User: The target is a transposase family protein from Bacillaceae, possibly just one domain of it.

Target sequence: MRETLKQLDSRLNVVYIIHHSQLLELVVFLESKSSKCPECNDYTSKRHSAYMRKIFDLPFQNKAVILHVKSYKWFCENDTCKRKIFTERLPWIDCHRRTKRLEEALRTIVFSTSAVQAEHVCRSLKMPVSHDTLLRLVYRTSLLRRESPFHRYR

Starting minibinder sequence: QSLRERVVEALEEVAVHFPLVGQEDIERVAREQVHNENLSEEEQKRVILEARMQLLLEQPEIEERRRRQQ

Folding the sequences together gives this model.
């Protein structure tokens, strides 16, 4: 499991792994000494606060995976910048709740089959996706398909 | 083994990563998290997880305070 997480970010440290029958929960942290403001691109080393992010990742050995990631908020130290406080951005997280690799897999499933079958596939593969999330993915896929002449399969 | 003892053990595991986090910090977090020993196994796992996360979130302030004492 630790090697799989290093593929996301080599800076991740695993504090603990909680084993359930259908779920793995990992407590991880990433030791950041500085961060770049998304508005002005200046670097800061002045931390505002820490908080935990709950991030779903790809299943592992037939169990769903939740990452509890310690993250920082930072002060922007540039007096000319309108941003005062910003959240550390991690390139492997897509929508604050899922890794990009999980999002990619979900999108592939939704793009390849019906909403009903996509829900069955996700459940079987231990990819815990809320009904609302699946509907949003189907809606976004349908908008993309409206630019295509072929939406006749169910 | 009591829930308090399980929580303390878990927090000691977290503290391995943070040398300036001391036993008094561990005992305080355990006191703050454990209010009831009569919990199901799943409820106990949740309390232990929350305690780990609390110590991890407090760790920067704890270590900064300790550095200032040195």
């Amino acid at each position: 499991m630790r090697e799989t997480l290093k593929q996301l970010d080599s800076r991740l440290n695993v504090v603990y792994i909680i084993h359930h029958s259908q779920l793995l929960e990992l407590v991880v942290f990433l030791e950041s000494k500085s961060s770049k403001c998304p508005e002005c691109n200046d670097y800061t080393s002045k931390r505002h606060s820490a908080y935990m992010r709950k991030i779903f990742d790809l299943p592992f050995q037939n169990k769903a995976v939740i990452l509890h990631v310690k993250s920082y908020k930072w002060f922007c130290e540039n007096d000319t910048c309108k941003r005062k406080i910003f959240t550390e951005r991690l390139p492997w997280i897509d929508c604050h709740r899922r890794t990009k690799r999980l999002e990619e897999a979900l999108r592939t499933i939704v793009f390849s089959t019906s909403a009903v079958q996509a829900e069955h596939v996700c459940r079987s593969l231990k990819m815990p996706v809320s009904h609302d999330t699946l509907l949003r993915l189907v809606y976004r896929t349908s908008l993309l398909r409206r630019e295509s002449p072929f939406h006749r399969y169910r | 083994q009591s829930l308090r003892e399980r929580v303390v053990e878990a927090l000691e595991e977290v503290a391995v990563h943070f040398p300036l986090v001391g036993q008094e910090d561990i005992e305080r977090v355990a006191r703050e998290q454990v209010h009831n020993e009569n919990l199901s196994e799943e409820e106990q796992k949740r309390v232990i997880l929350e305690a780990r996360m609390q110590l991890l979130l407090e760790q920067p302030e704890i270590e900064e305070r300790r550095r200032r004492q040195q």

Model: None of these binders has been made or tested, so all structures and binding effects are predictions.

User: After Q59M, how well does this binder bind?

Model: Probably less well than before. Q59, in the binder's helix 3, hydrogen-bonds to target K70, and the mutant has no reliable bound model. Methionine is a poor hydrogen-bond partner for lysine, which may explain the loss. The starting design remains the baseline.

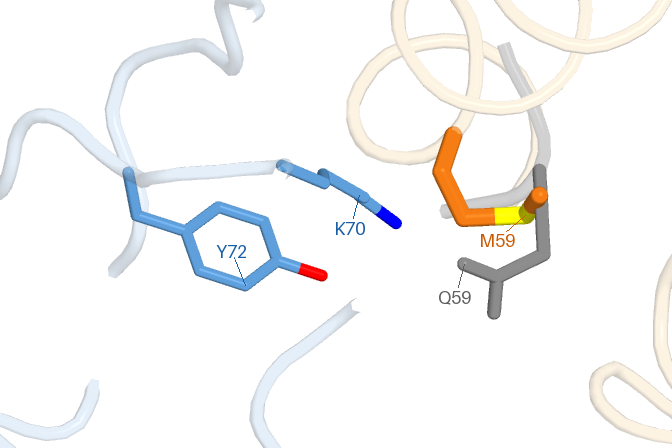
Q59M near target K70 and Y72, with the old side chain gray, the new one orange and target residues blue. Throughout, dashed lines are the polar contacts of just the one model drawn; the text follows the consensus of the predictions, so the two can differ.

User: Does L56D compromise recognition of the target?

Model: Yes, recognition is predicted to suffer. L56, in helix 3, nestles against target V15, F29, M52 and K70, and hydrogen-bonds to K70 through the backbone. The mutant cannot be placed with confidence, plausibly because burying a charge in this largely greasy patch is costly. Leucine stays.

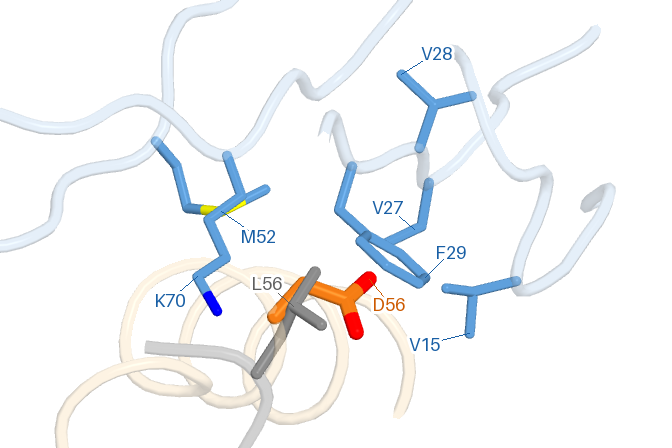
L56D, laid onto the earlier pose, with target V15, V27, F29, M52 and K70.

User: Can you help me understand the effect of E42Q on recognition?

Model: It looks essentially the same in the predictions. E42, in helix 3, only grazes target H20, and glutamine finds no lasting partner, so the charge seems to contribute little. The baseline is unchanged.

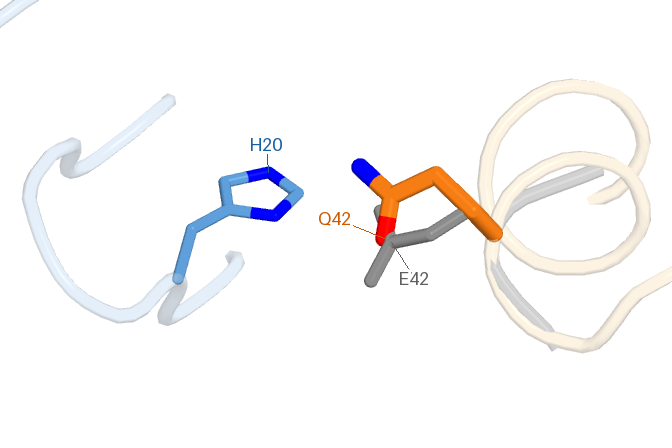
E42Q beside target H20.

User: Does L56F do anything to binding at all?

Model: Not really, it is predicted to be neutral. Phenylalanine keeps the contacts with target V15, F29 and K70, including the backbone hydrogen bond, and trades M52 for V27. Binder M53 also reaches V27, but binder V14, H17 and F18 lose their contacts with V15 and F29. The larger hydrophobe seems to fit at the expense of its neighbours, and it is not kept.

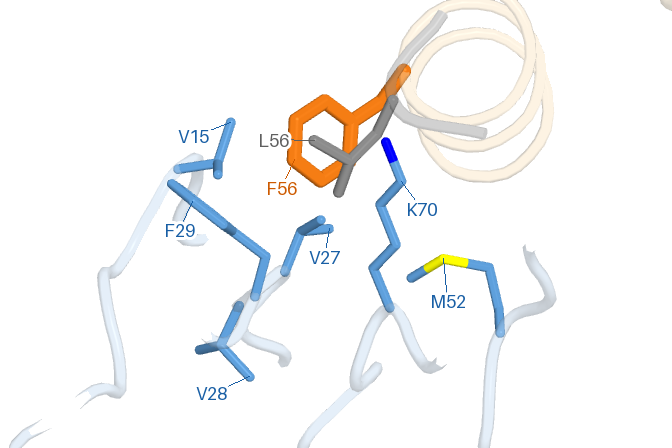
L56F among target V15, V27, F29, M52 and K70.

User: Rate V14L, F18S and L49K together as a modification to binding.

Model: Harmful, most likely, so they are dropped. In the baseline, V14 in helix 1 touches target V15, F18 in the following loop meets target F29, and L49 in helix 3 lies against target I18 and H68. The mutant has no dependable bound arrangement. Losing an aromatic ring or putting a charge beside I18 could hurt, but no substitution can be singled out.

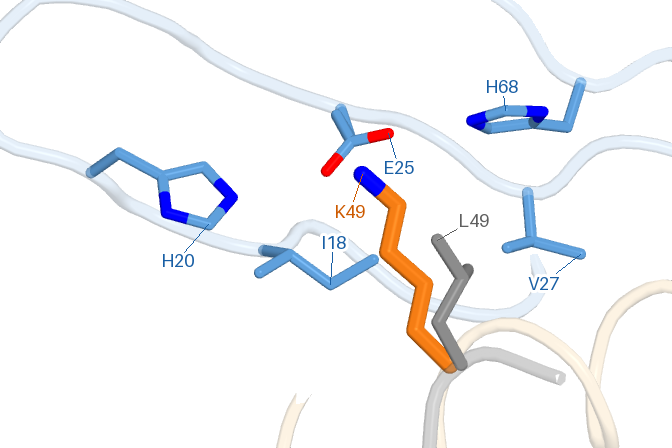
L49K, laid onto the earlier pose, with target I18, H20, E25, V27 and H68.

User: After H17F, how well does the binder bind?

Model: Probably better than before. H17, in helix 1, rests against target F29. Phenylalanine keeps that contact and adds target V15, and its nonpolar ring presumably suits these hydrophobic strand residues better. This mutant becomes the baseline.

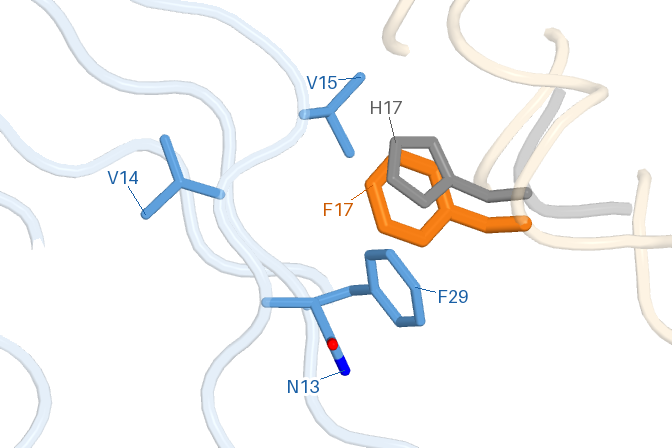
H17F with target N13, V14, V15 and F29.

User: Do F18L, R52I and M53F compromise recognition?

Model: Yes, the predictions say they do. Binder F18 contacts target F29, while in helix 3, R52 lies along target Y16 and M53 meets target M52 and H68. No trustworthy complex emerges for the mutant. A rigid ring may fit poorly where flexible methionine sat, though the substitutions cannot be separated. None is kept.

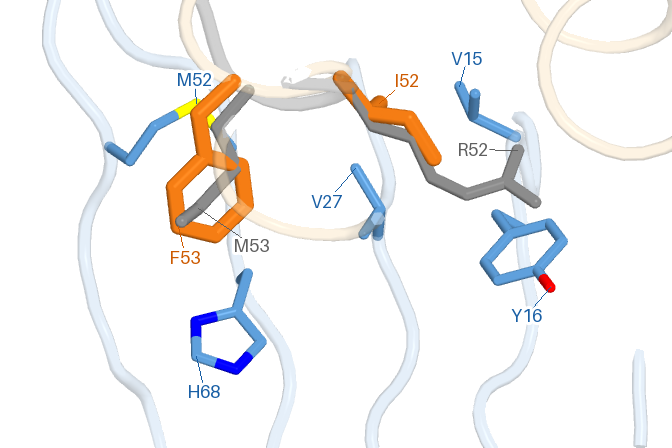
M53F and R52I with target V15, Y16, V27, M52 and H68.

User: How does E42L affect recognition of the target?

Model: Predicted recognition is essentially the same. Leucine gives up the glancing contact with target H20 and gains nothing steady. Like glutamine, it suggests a tolerant position at the edge of the interface. E42 stays.

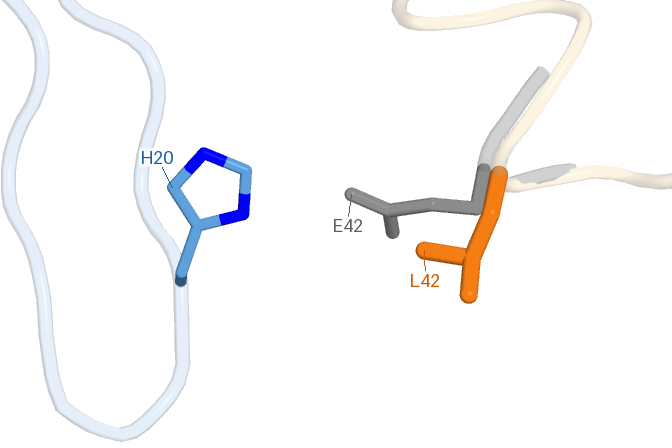
E42L beside target H20.

User: Do F17H, F18L and M53E do anything to binding?

Model: Yes, they are predicted to weaken it greatly, and the baseline stands. They undo the phenylalanine against target V15 and F29, shrink the neighbouring contact with F29, and put an acid where methionine meets target M52 and H68. The mutant has no credible bound model. Burying that charge could be costly, but its share is not isolated.

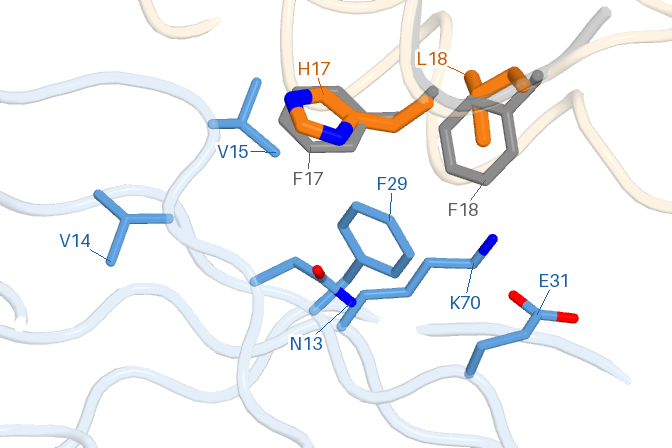
F17H and F18L with target N13, V14, V15 and F29.

User: How would you rate P60D?

Model: Highly beneficial, most likely. P60, in helix 3, simply leans on target Y72. Aspartate keeps that contact, hydrogen-bonds to Y72 and forms salt bridges with target R47 and K70, so an acid appears well matched to this basic patch. Binder L56 also picks up target M52, while the hydrogen bond from Q59 to target K70 drops out of this model. P60D joins H17F in the baseline.

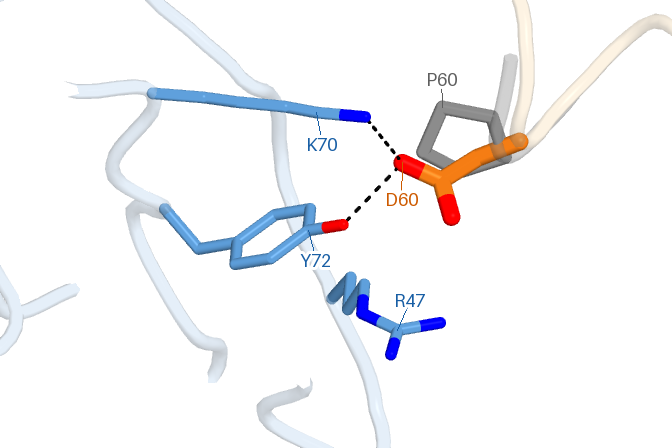
P60D with target R47, K70 and Y72.

User: After E50Q, R52P and R67A, how well does it bind?

Model: Probably much better than before. Positions 50 and 67, in helix 3, have no lasting target contact before or after, and P52 touches target Y16 as arginine did. The gains are in helix 1, where A10 and E13 now meet Y16 and F17 reaches target N13, although L56 loses target M52. Replacing the long arginine may let helix 1 approach, but proline usually strains a helix and no substitution can take the credit alone. All three enter the baseline.

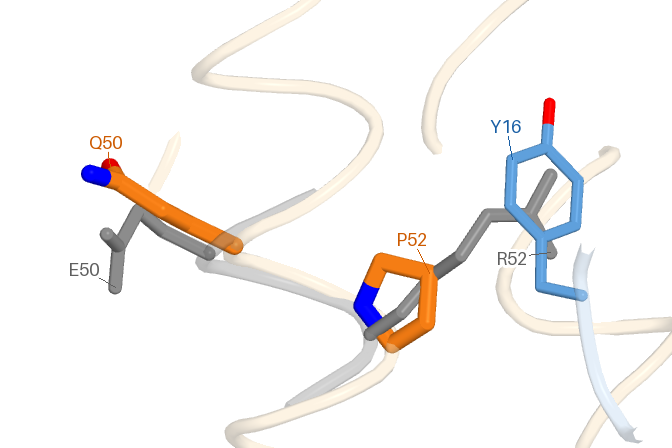
R52P and E50Q, with target Y16.

User: Do F17N, L56Y and Q59Y compromise recognition?

Model: Yes, severely, according to the predictions. In this baseline F17 covers target N13, V14, V15 and F29, L56 sits against F29 and K70, and Q59 again hydrogen-bonds to K70. The mutant's placement is uncertain. Bulky tyrosines might crowd K70 while asparagine covers less hydrophobic surface, but the cause is unresolved. The set is discarded.

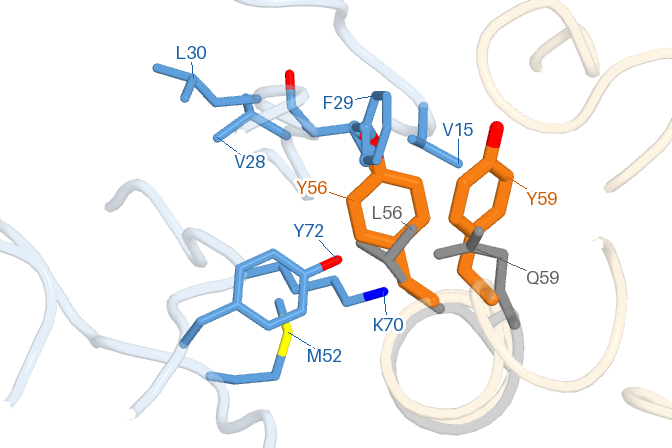
L56Y and Q59Y with target V15, F29, M52, K70 and Y72.

User: I wonder what F17Q does to recognition.

Model: It looks essentially unchanged in the models. Glutamine trades the ring's broad contact for a hydrogen bond to the backbone of target V14, and binder F18 gains target V15, which may compensate. A hydrogen bond that this baseline makes between binder E42 and target H20 disappears. F17 stays.

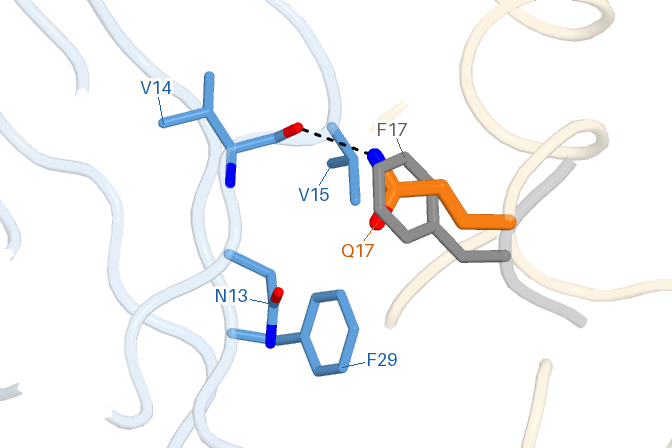
F17Q with target N13, V14, V15 and F29.

User: Does L49V do anything to binding at all?

Model: Not really, it is expected to be neutral. L49 now lies against target E25 and H68, whereas valine touches E25 and I18. Binder L56 regains target M52, while binder K45 loses target I18 and E42 loses its bond to H20. These shifts seem to balance, and the baseline keeps leucine.

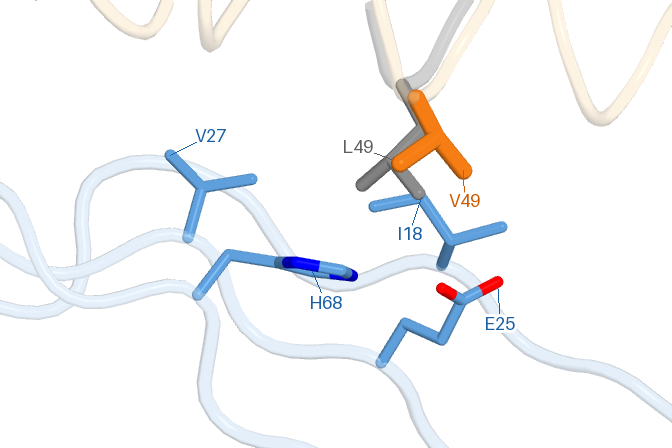
L49V with target I18, E25, V27 and H68.

User: Rate F17H, F18L and M53Q as a modification.

Model: Neutral, most likely, and they are not adopted. H17 holds target V15 and F29 but loses N13 and V14, L18 only brushes F29, and Q53 keeps methionine's contacts with target V27, M52 and H68. The contrast with the M53E combination hints that position 53 accepts polarity more readily than negative charge. However, the baseline has changed since then and may simply be more forgiving.

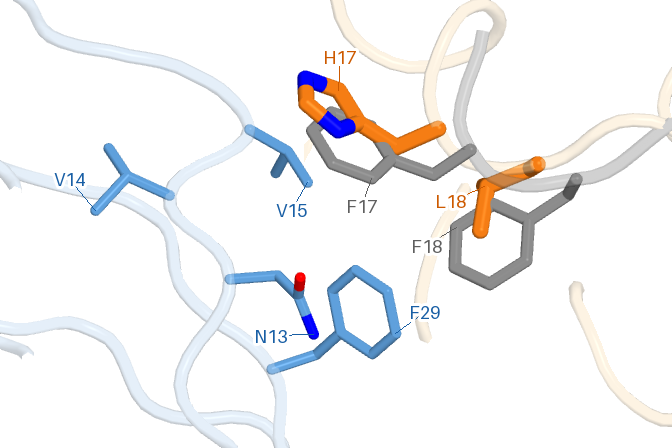
F17H and F18L with target N13, V14, V15 and F29.

User: After A10V, F17Y and I48N, how well does it bind?

Model: Probably about as well as before. V10 touches target Y16 as alanine did. Y17 retains target N13, V15 and F29 and hydrogen-bonds to the backbone of target V14. In helix 3, I48 rests on target Y16 and I18, which asparagine only skims. Binder P52 gains target V27, and the E42 bond to H20 is lost. Gains may offset losses, and the baseline stays.

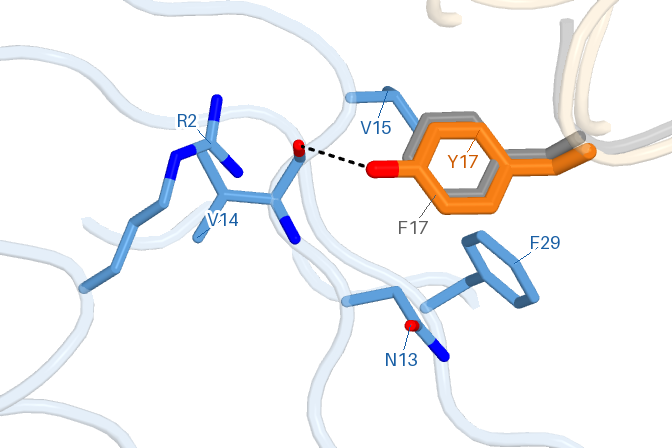
F17Y with target N13, V14, V15 and F29.

User: Does I48V compromise recognition?

Model: No, predicted recognition is unaffected. Valine still meets target Y16 and I18, so a slightly smaller branched hydrophobe seems sufficient. The baseline retains I48.

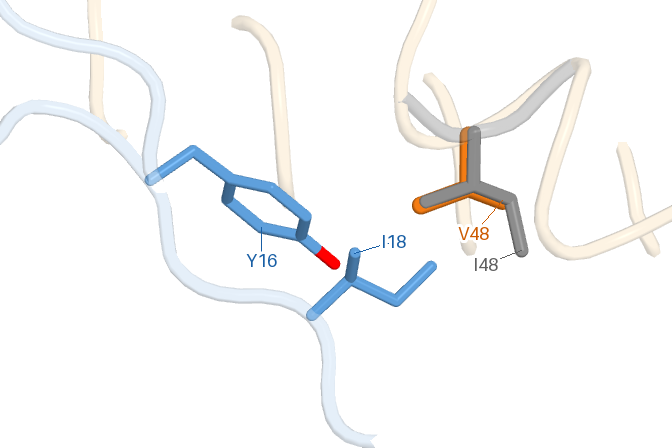
I48V with target Y16 and I18.

User: What is the effect of F17I on recognition?

Model: It is predicted to stay essentially the same. Isoleucine keeps target V15 and F29 but loses N13 and V14, while binder L56 gains V15. An aromatic ring appears dispensable here in this baseline, which stays as it is.

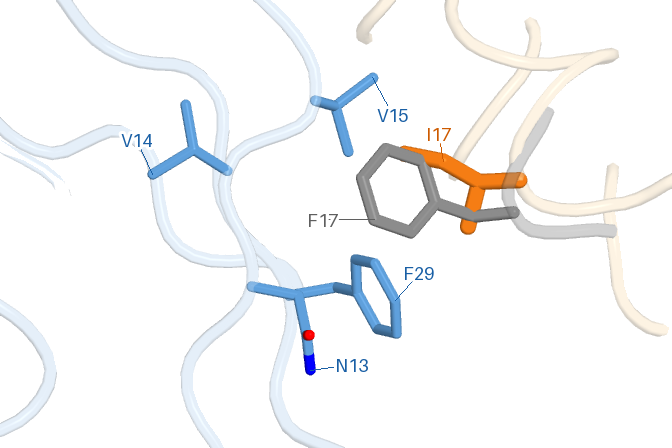
F17I with target N13, V14, V15 and F29.

User: Which design is best overall?

Model: The one carrying H17F, E50Q, R52P, P60D and R67A. It has a confidently modelled interface and is predicted to bind far better than the start.

Final sequence: QSLRERVVEALEEVAVFFPLVGQEDIERVAREQVHNENLSEEEQKRVILQAPMQLLLEQDEIEERRARQQ

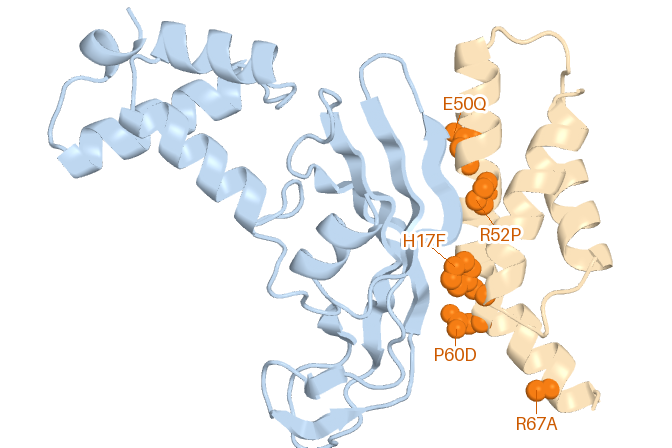
The final complex, with the target pale blue, the binder pale orange and side chains that differ from the start as orange spheres.

User: What does this target want from a binder?

Model: The predictions favor hydrophobic coverage of its strands, with polar partners around target K70 and Y72. The clearest single gain is aspartate at binder position 60, which in the final model pairs with K70 and hydrogen-bonds to Y72. Beside it, glutamine is preferred to methionine at 59.

Binder position 56 suits leucine or phenylalanine against target F29. M53 and L57 cover the area around target M52, though L57 is never varied. Positions 48 and 49, near target Y16, I18 and H68, each accept valine. Phenylalanine at 17 improves on histidine early, but the final design also tolerates glutamine or isoleucine there. The models favor P52 together with Q50 and A67, a combination in which helix 1 reaches target Y16, and show little preference at 42.

The predictions argue against aspartate at 56 and methionine at 59. Lysine at 49, glutamate or phenylalanine at 53, and tyrosines at 56 and 59 also warrant caution, though they appear only in combinations predicted to bind worse.